A nanobody against glutaredoxin 1, mutation by mutation

The surface our nanobody covers is mainly one helix of glutaredoxin 1 from Alphaproteobacteria, together with the loop leading into it. It is hydrophobic at one end and charged further along. The structures and binding outcomes we will discuss all come from computation, and none has been checked by experiment.

Here is the target: MYDIYTRPNCVWCVRAKDLLSRKGIKFNDLDITNDDLRNDLKSKAPGIKTIPQIFMNGKRIGDYNDLVEHLKITNKI

And here is the starting nanobody: QVQLVETGGGLVQPGGSLKLSCAASGSISSIGFAGWYRQAPGKQRELVATMGSAGDFASEDSVKGRFTISRDNAKNTVYLQMNSLKPEDTAVYYCNADFEDDPLVEYWGQGTQVTVSS

The predicted pose of the binder on its target:
């Protein structure tokens, strides 16, 4: 299960979600304007300041470029 | 052969407006994801506006409220409406897109120059 931490009006968040949707990959959109989700992200990725942040089964993949590389390595793209 | 061609660039005074067009040709399907990038001299290319295939869109904070991305699927064309232009918007603007039938095979235009100067 993919989890993507996002914020409103985020050009790279739109791109990351579009990539997953068009590949038929299910994901959760975790909008960090919710304080609980923001704190959850801080706990899971301390010191990381950028959005989006993508996880798979609780393990951090990284940003959009990391997601693309991950999908290439796992033959999902 | 698929091509993306940007038009609409030029010289404009601060506070002015331009509308950039990115027309796709040679594709059998509609534009899927689309984005506008810009690159100023000595700087890295940056994504300034994007639109997903489902119609969700965003723009970079520095252009928020001034730049609006849109599309016309009948013409297979993506637009960037640029209002309240500032000298710091001076850059070459590039269209980047993929197509519905082959996502992640991305295409780039050659770019169009936008110069904002008094």
């Amino acid at each position: 299960m993919y989890d993507i931490y996002t914020r409103p009006n985020c050009v790279w968040c739109v791109r990351a979600k579009d990539l997953l949707s068009r590949k038929g990959i299910k994901f959760n959109d975790l909008d960090i304007t919710n304080d609980d989700l923001r704190n959850d992200l801080k706990s899971k990725a301390p010191g990381i300041k950028t959005i989006p942040q993508i996880f798979m089964n609780g393990k951090r993949i990284g940003d959009y470029n990391d997601l693309v590389e991950h999908l290439k390595i796992t033959n999902k793209i | 052969q698929v091509q993306l061609v940007e038009t609409g660039g030029g010289l404009v005074q601060p506070g002015g407006s331009l509308k950039l067009s990115c027309a796709a040709s040679g594709s059998i399907s509609s534009i899927g994801f689309a984005g506008w990038y810009r690159q100023a001299p000595g700087k890295q290319r940056e994504l300034v506006a994007t639109m997903g295939s489902a119609g969700d869109f965003a723009s970079e904070d520095s252009v928020k409220g001034r730049f609006t991305i849109s599309r016309d699927n009948a013409k297979n064309t993506v637009y960037l409406q640029m209002n309240s232009l500032k000298p710091e918007d001076t850059a070459v603007y590039y269209c980047n897109a993929d197509f519905e039938d082959d996502p992640l095979v991305e295409y780039w235009g050659q770019g169009t120059q936008v110069t904002v100067s008094s």

We number each chain sequentially, without an antibody scheme. At the start, the binder's Leu47, Thr50 and Ala58 gather around the target's Val11, while Phe33 lies against target Arg15 and Asp18. In CDR3, Asp98 and Glu106 pair with target Arg22 and Arg15, respectively. Every mutation is in the binder, and each variant is compared with the best design so far, which we call the template.

We begin with p.Ala58Leu in CDR2, and its predicted effect is neutral for binding. Alanine touches target Asn9, Cys10 and Val11; leucine gives up Cys10 and reaches Val14. The binder also resettles, with Phe33 taking over both target valines from Thr50. This looks like an even trade, and we keep the template.

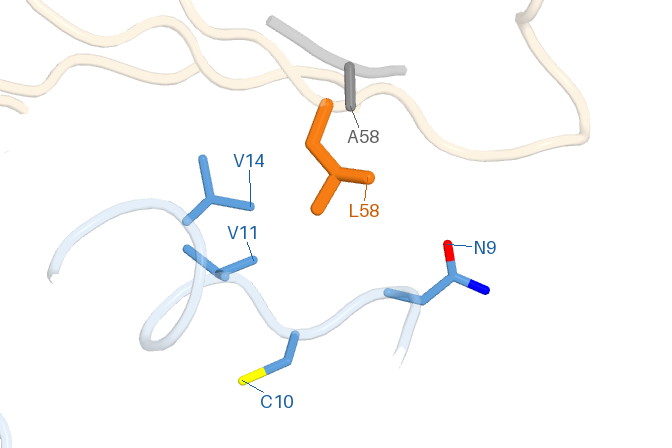
The site of p.Ala58Leu, with the old binder laid onto the new pose: old side chain gray, new one orange, and target Asn9, Cys10, Val11 and Val14 blue. Throughout, dashed lines are the polar contacts of just the one model drawn; the text goes by what most predictions agree on, which may be fewer bonds.

If p.Asp56Ile is engineered into CDR2, the target is expected to find an essentially unchanged partner. Aspartate only grazes target Val14, whereas isoleucine rests against Lys17 and Asp18, and the binder resettles as before. A hydrophobic group may gain little between charged residues. The template stands.

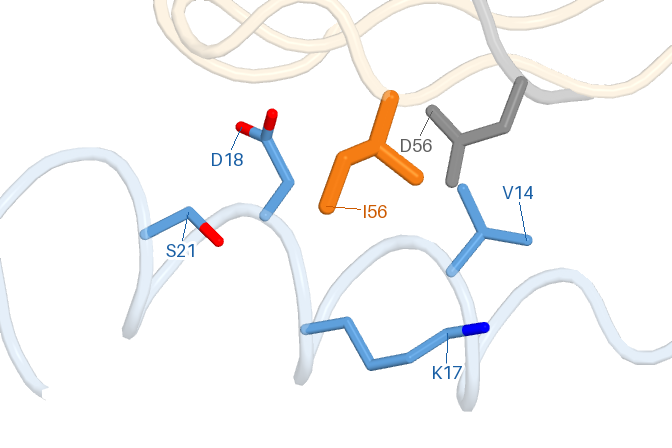
Position 56 in p.Asp56Ile, with target Val14, Lys17, Asp18 and Ser21.

With p.Ala58Leu + p.Asp98Glu, the predicted affinity rises. The binder resettles in the same way, and Leu58 contacts target Asn9 and Val11. Asp98 pairs only with target Arg22, but the longer glutamate bridges Arg15 and Arg22 and hydrogen-bonds to Tyr64 on another helix. Since Leu58 alone changes little, we infer that the glutamate drives the gain, perhaps with the leucine's help. Both mutations enter the template.

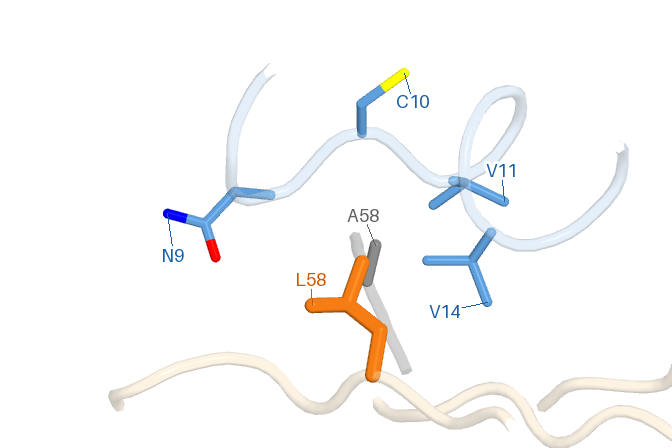
The p.Ala58Leu mutation in this variant, with target Asn9, Cys10, Val11 and Val14.

Next comes p.Asp56Gly, and its computed effect is strongly favorable for binding. In the current template, Asp56 sits near target Asp18, negative against negative. Glycine removes that charge, the backbones of Gly55 and Gly56 hydrogen-bond to Asp18, and Ser53 gains a bond to target Arg22. Isoleucine also removed the charge, on the earlier template, without benefit, so glycine's smallness or flexibility probably matters too. We carry it forward.

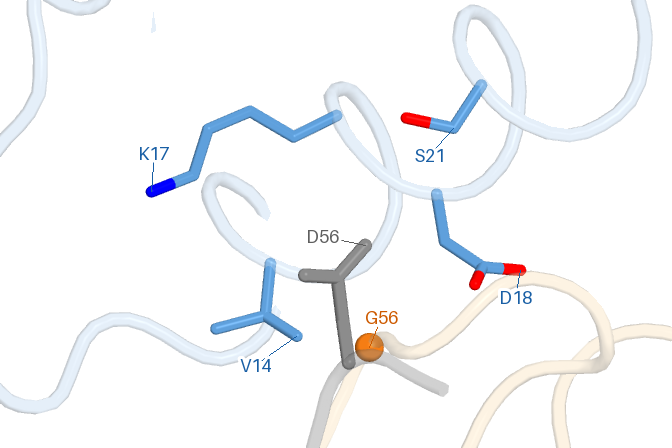
Position 56 in p.Asp56Gly, with target Val14, Lys17, Asp18 and Ser21.

Put p.Glu98Ser into this binder, and the modelled target finds it a much looser partner. Serine hydrogen-bonds to target Arg15, but the salt bridges and the link to Tyr64 disappear, and binder Pro103 lets go of Arg15 and Leu19. Serine appears to lack both the reach and the charge for this site. Glu98 stays.

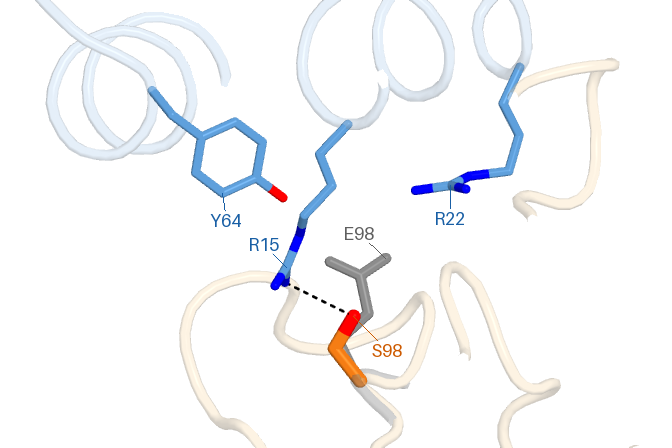
Position 98 in p.Glu98Ser, with target Arg15, Arg22 and Tyr64.

With p.Phe33Gln in CDR1, the predicted affinity falls sharply. In the template, the ring lies across target Val11, Val14, Arg15 and Asp18, in the middle of the site. With glutamine the binder cannot be placed reliably, so we have no new contacts to read. A polar amide is presumably a poor cover for the valines, and we keep Phe33.

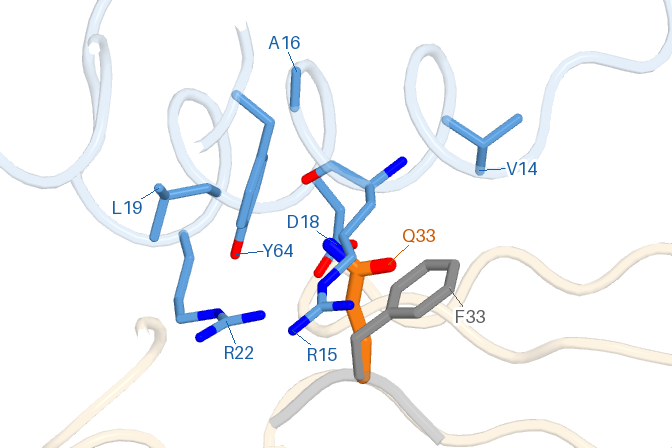
The p.Phe33Gln variant laid onto the template's pose, with target residues including Val14, Arg15, Asp18 and Arg22.

For p.Ala54Leu in CDR2, the predicted effect is strongly unfavorable. Alanine nestles against target Ser21 and Arg22 while its backbone bonds to Asp18. Leucine keeps the first two neighbors but loses that bond, and binder Gly55 and Gly56 lose theirs to Asp18 as well. The extra bulk may push the loop out of position, so alanine remains.

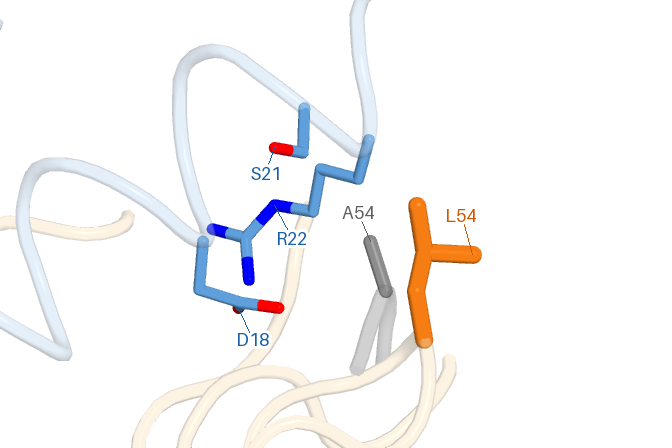
Position 54 in p.Ala54Leu, with target Asp18, Ser21 and Arg22.

If we introduce p.Gly32Ser + p.Phe57Gln, the target is expected to find a far looser partner. In CDR1, Gly32 hardly meets target Arg22, while serine hydrogen-bonds to it; binder Ser53 and Glu100 lose their own contacts with that arginine. In CDR2, either residue at 57 merely brushes target Val14. These contacts do not really explain so large a loss, and we cannot assign it to either mutation. We take neither.

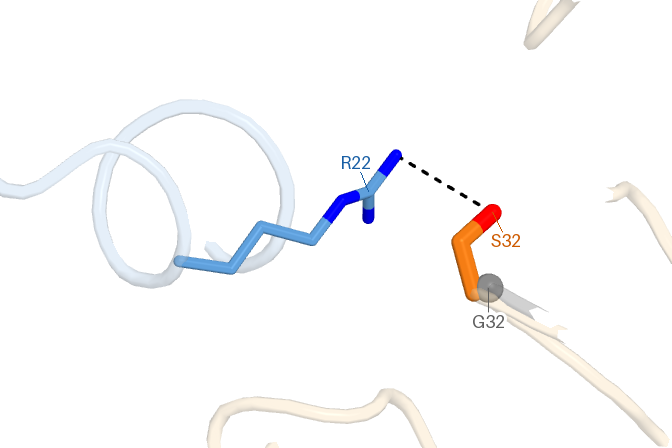
The p.Gly32Ser mutation in this variant, with target Arg22.

With p.Gly56Ile + p.Leu58Tyr, the computed affinity drops steeply. Isoleucine keeps glycine's backbone bond to target Asp18 and adds contact with Val14 and Lys17. Tyrosine hydrogen-bonds to target Asn9 but abandons Val11, which leucine covers. Crowding at 56 or lost hydrophobic contact at 58 could be responsible, and this variant cannot separate them. The template is unchanged.

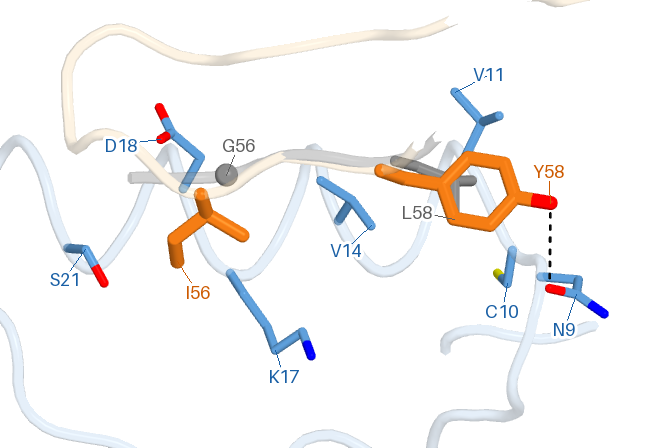
The sites of p.Gly56Ile + p.Leu58Tyr, with target residues including Asn9, Val11, Val14, Lys17 and Asp18.

Now p.Ala54Lys, whose modelled effect is strongly unfavorable for binding. Lysine retains alanine's contacts with target Asp18, Ser21 and Arg22, yet binder Gly55 and Gly56 again lose their bonds to Asp18. A positive charge beside Arg22 may not help, but what lysine shares with leucine is size, the likelier explanation. We stay with alanine.

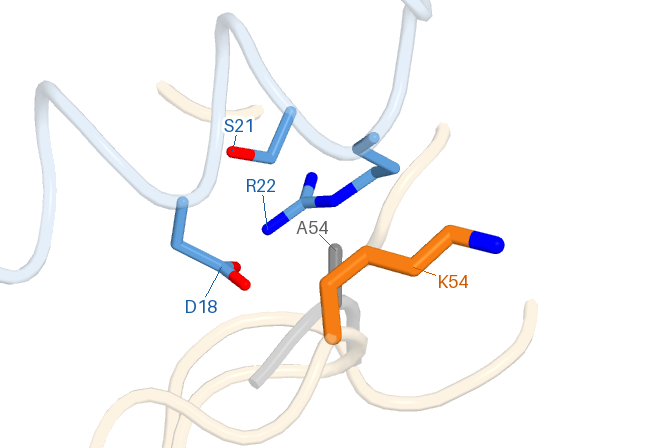
Position 54 in p.Ala54Lys, with target Asp18, Ser21 and Arg22.

Engineer in p.Phe33Asp, and the target is predicted to find a much looser partner. The ring's contacts along the helix give way to a complex too uncertain to interpret. Aspartate might seem to suit target Arg15, but it would also put a charge beside the valines and Asp18. Phe33 is retained.

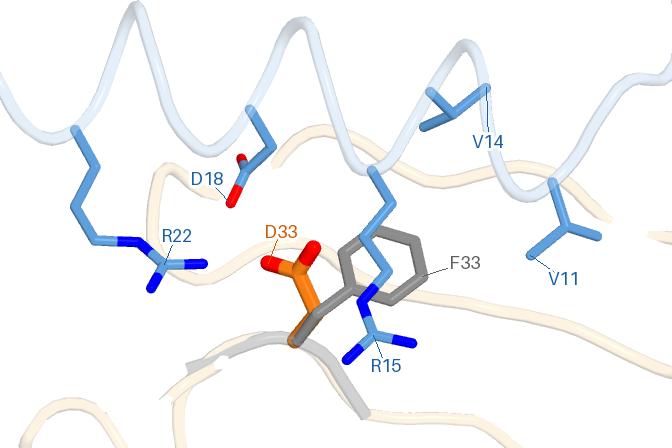
The p.Phe33Asp variant laid onto the template's pose, with target Val11, Val14, Arg15, Asp18 and Arg22.

With p.Phe33Met + p.Glu98Tyr, the expected affinity falls a long way. Again no dependable arrangement emerges. Methionine is hydrophobic but lacks the flat ring that covers the target's valines, and tyrosine cannot form salt bridges with its arginines. Either change could be enough, and neither is kept.

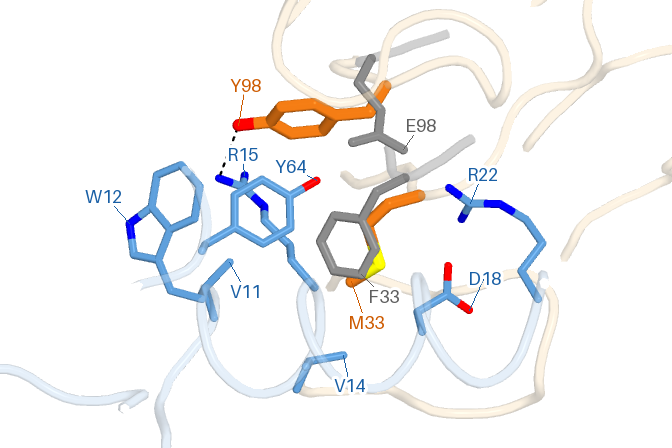
The sites of p.Phe33Met + p.Glu98Tyr, with target residues including Val11, Val14, Arg15, Arg22 and Tyr64.

We turn to p.Leu104His in CDR3, where the predicted effect is about neutral. Leucine leans on target Asn65, Val68 and Glu69, and histidine keeps only Val68. Losing those contacts at so little cost suggests a forgiving edge of the interface. The template keeps its leucine.

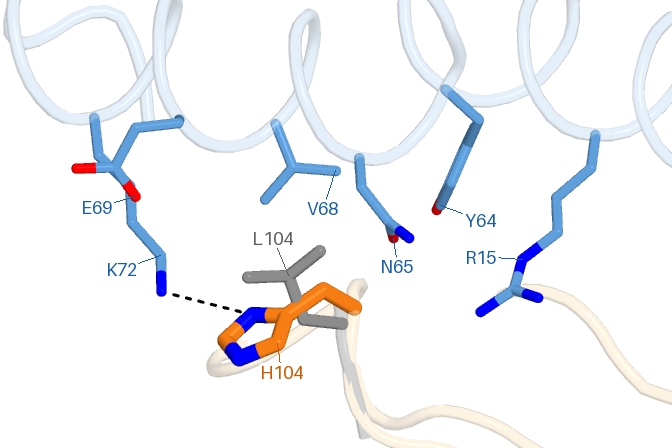
Position 104 in p.Leu104His, with target residues including Asn65, Val68 and Glu69.

If p.Ser53Ile goes into CDR2, the target is expected to find a tighter partner. The backbone bond to target Asp18 survives, and serine's hydrogen bond to Arg22 becomes a nonpolar contact, plausibly along the arginine's carbon chain. Binder Leu58 also gains target Cys10 and Val14. Notice that Gly55 and Gly56 lose their bonds to Asp18 here too, so that loss alone is unlikely to explain the results at position 54. Ile53 joins the template.

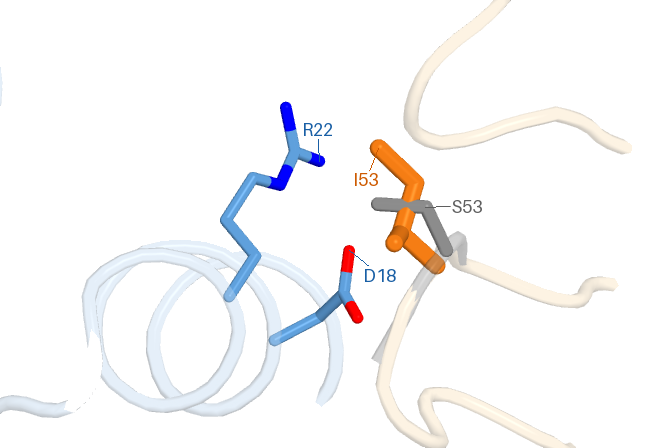
Position 53 in p.Ser53Ile, with target Asp18 and Arg22.

With p.Glu98Leu, the modelled affinity falls heavily. Leucine lies against target Arg15, but cannot replace glutamate's salt bridges or its hydrogen bond to Tyr64. Binder Asn96 picks up a bond to Arg15 while Pro103 loses one. Together with serine, this suggests that the site needs charge as well as reach. We keep glutamate.

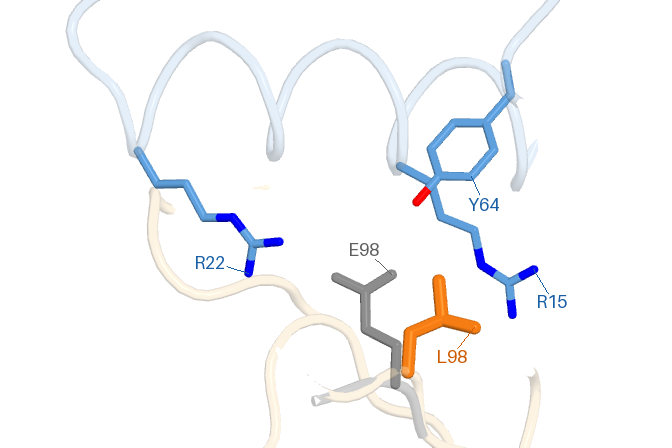
Position 98 in p.Glu98Leu, with target Arg15, Arg22 and Tyr64.

For p.Ile53Lys + p.Gly55Tyr, the computed effect is unfavorable for binding. Lysine keeps the backbone bond to target Asp18 but loses isoleucine's contact with Arg22. Where Gly55 scarcely reaches Asp18, tyrosine spreads over target Val14, Lys17 and Asp18, with hydrogen bonds to the latter two. Meanwhile binder Glu98 comes near the like-charged Asp18. The added contacts apparently do not compensate, though we cannot single out either mutation, and the template stands.

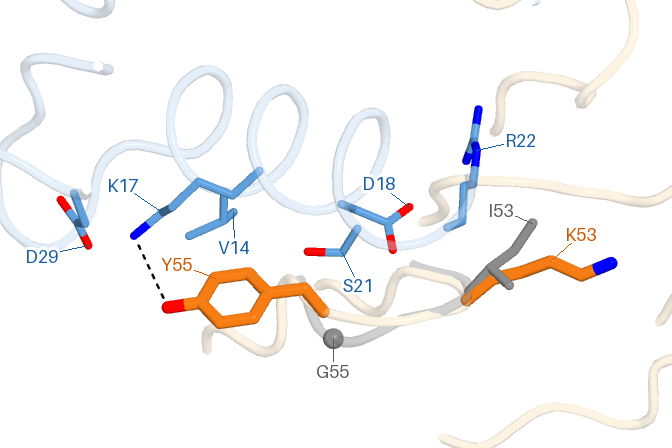
The sites of p.Ile53Lys + p.Gly55Tyr, with target residues including Val14, Lys17, Asp18 and Arg22.

The best design overall is therefore p.Ser53Ile + p.Asp56Gly + p.Ala58Leu + p.Asp98Glu. Its interface is modelled with confidence, and it is predicted to bind far better than the starting nanobody.

Its sequence is: QVQLVETGGGLVQPGGSLKLSCAASGSISSIGFAGWYRQAPGKQRELVATMGIAGGFLSEDSVKGRFTISRDNAKNTVYLQMNSLKPEDTAVYYCNAEFEDDPLVEYWGQGTQVTVSS

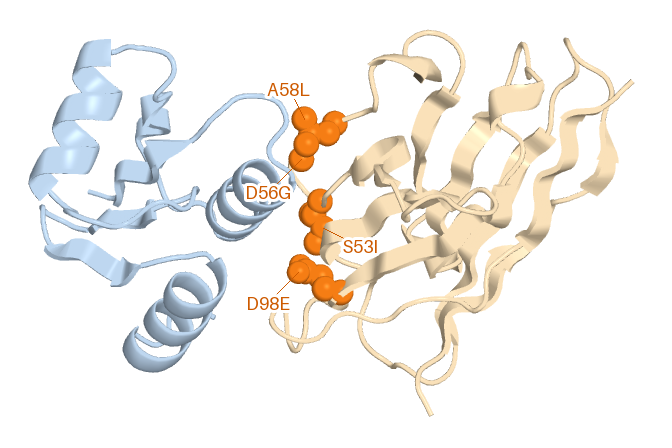
The final complex, with the target pale blue, the binder pale orange, and side chains that differ from the start as orange spheres.

So what does this target want? The predictions favor a phenylalanine at binder position 33, covering target Val11, Val14 and Arg15, and a glutamate at 98, reaching Arg15, Arg22 and Tyr64. In CDR2 they favor isoleucine at 53 against target Arg22, and small residues at 54 and 56, beside Asp18. Leucine at 58 fits the valine patch, though alone it brings no predicted gain, and position 104 appears tolerant.

The predictions argue against polar replacements at 33, uncharged ones at 98, bulk at 54, and an acid at 56 next to the target's Asp18. They also give us no reason to chase extra contacts for their own sake: the largest predicted gain in a single step comes from removing a side chain.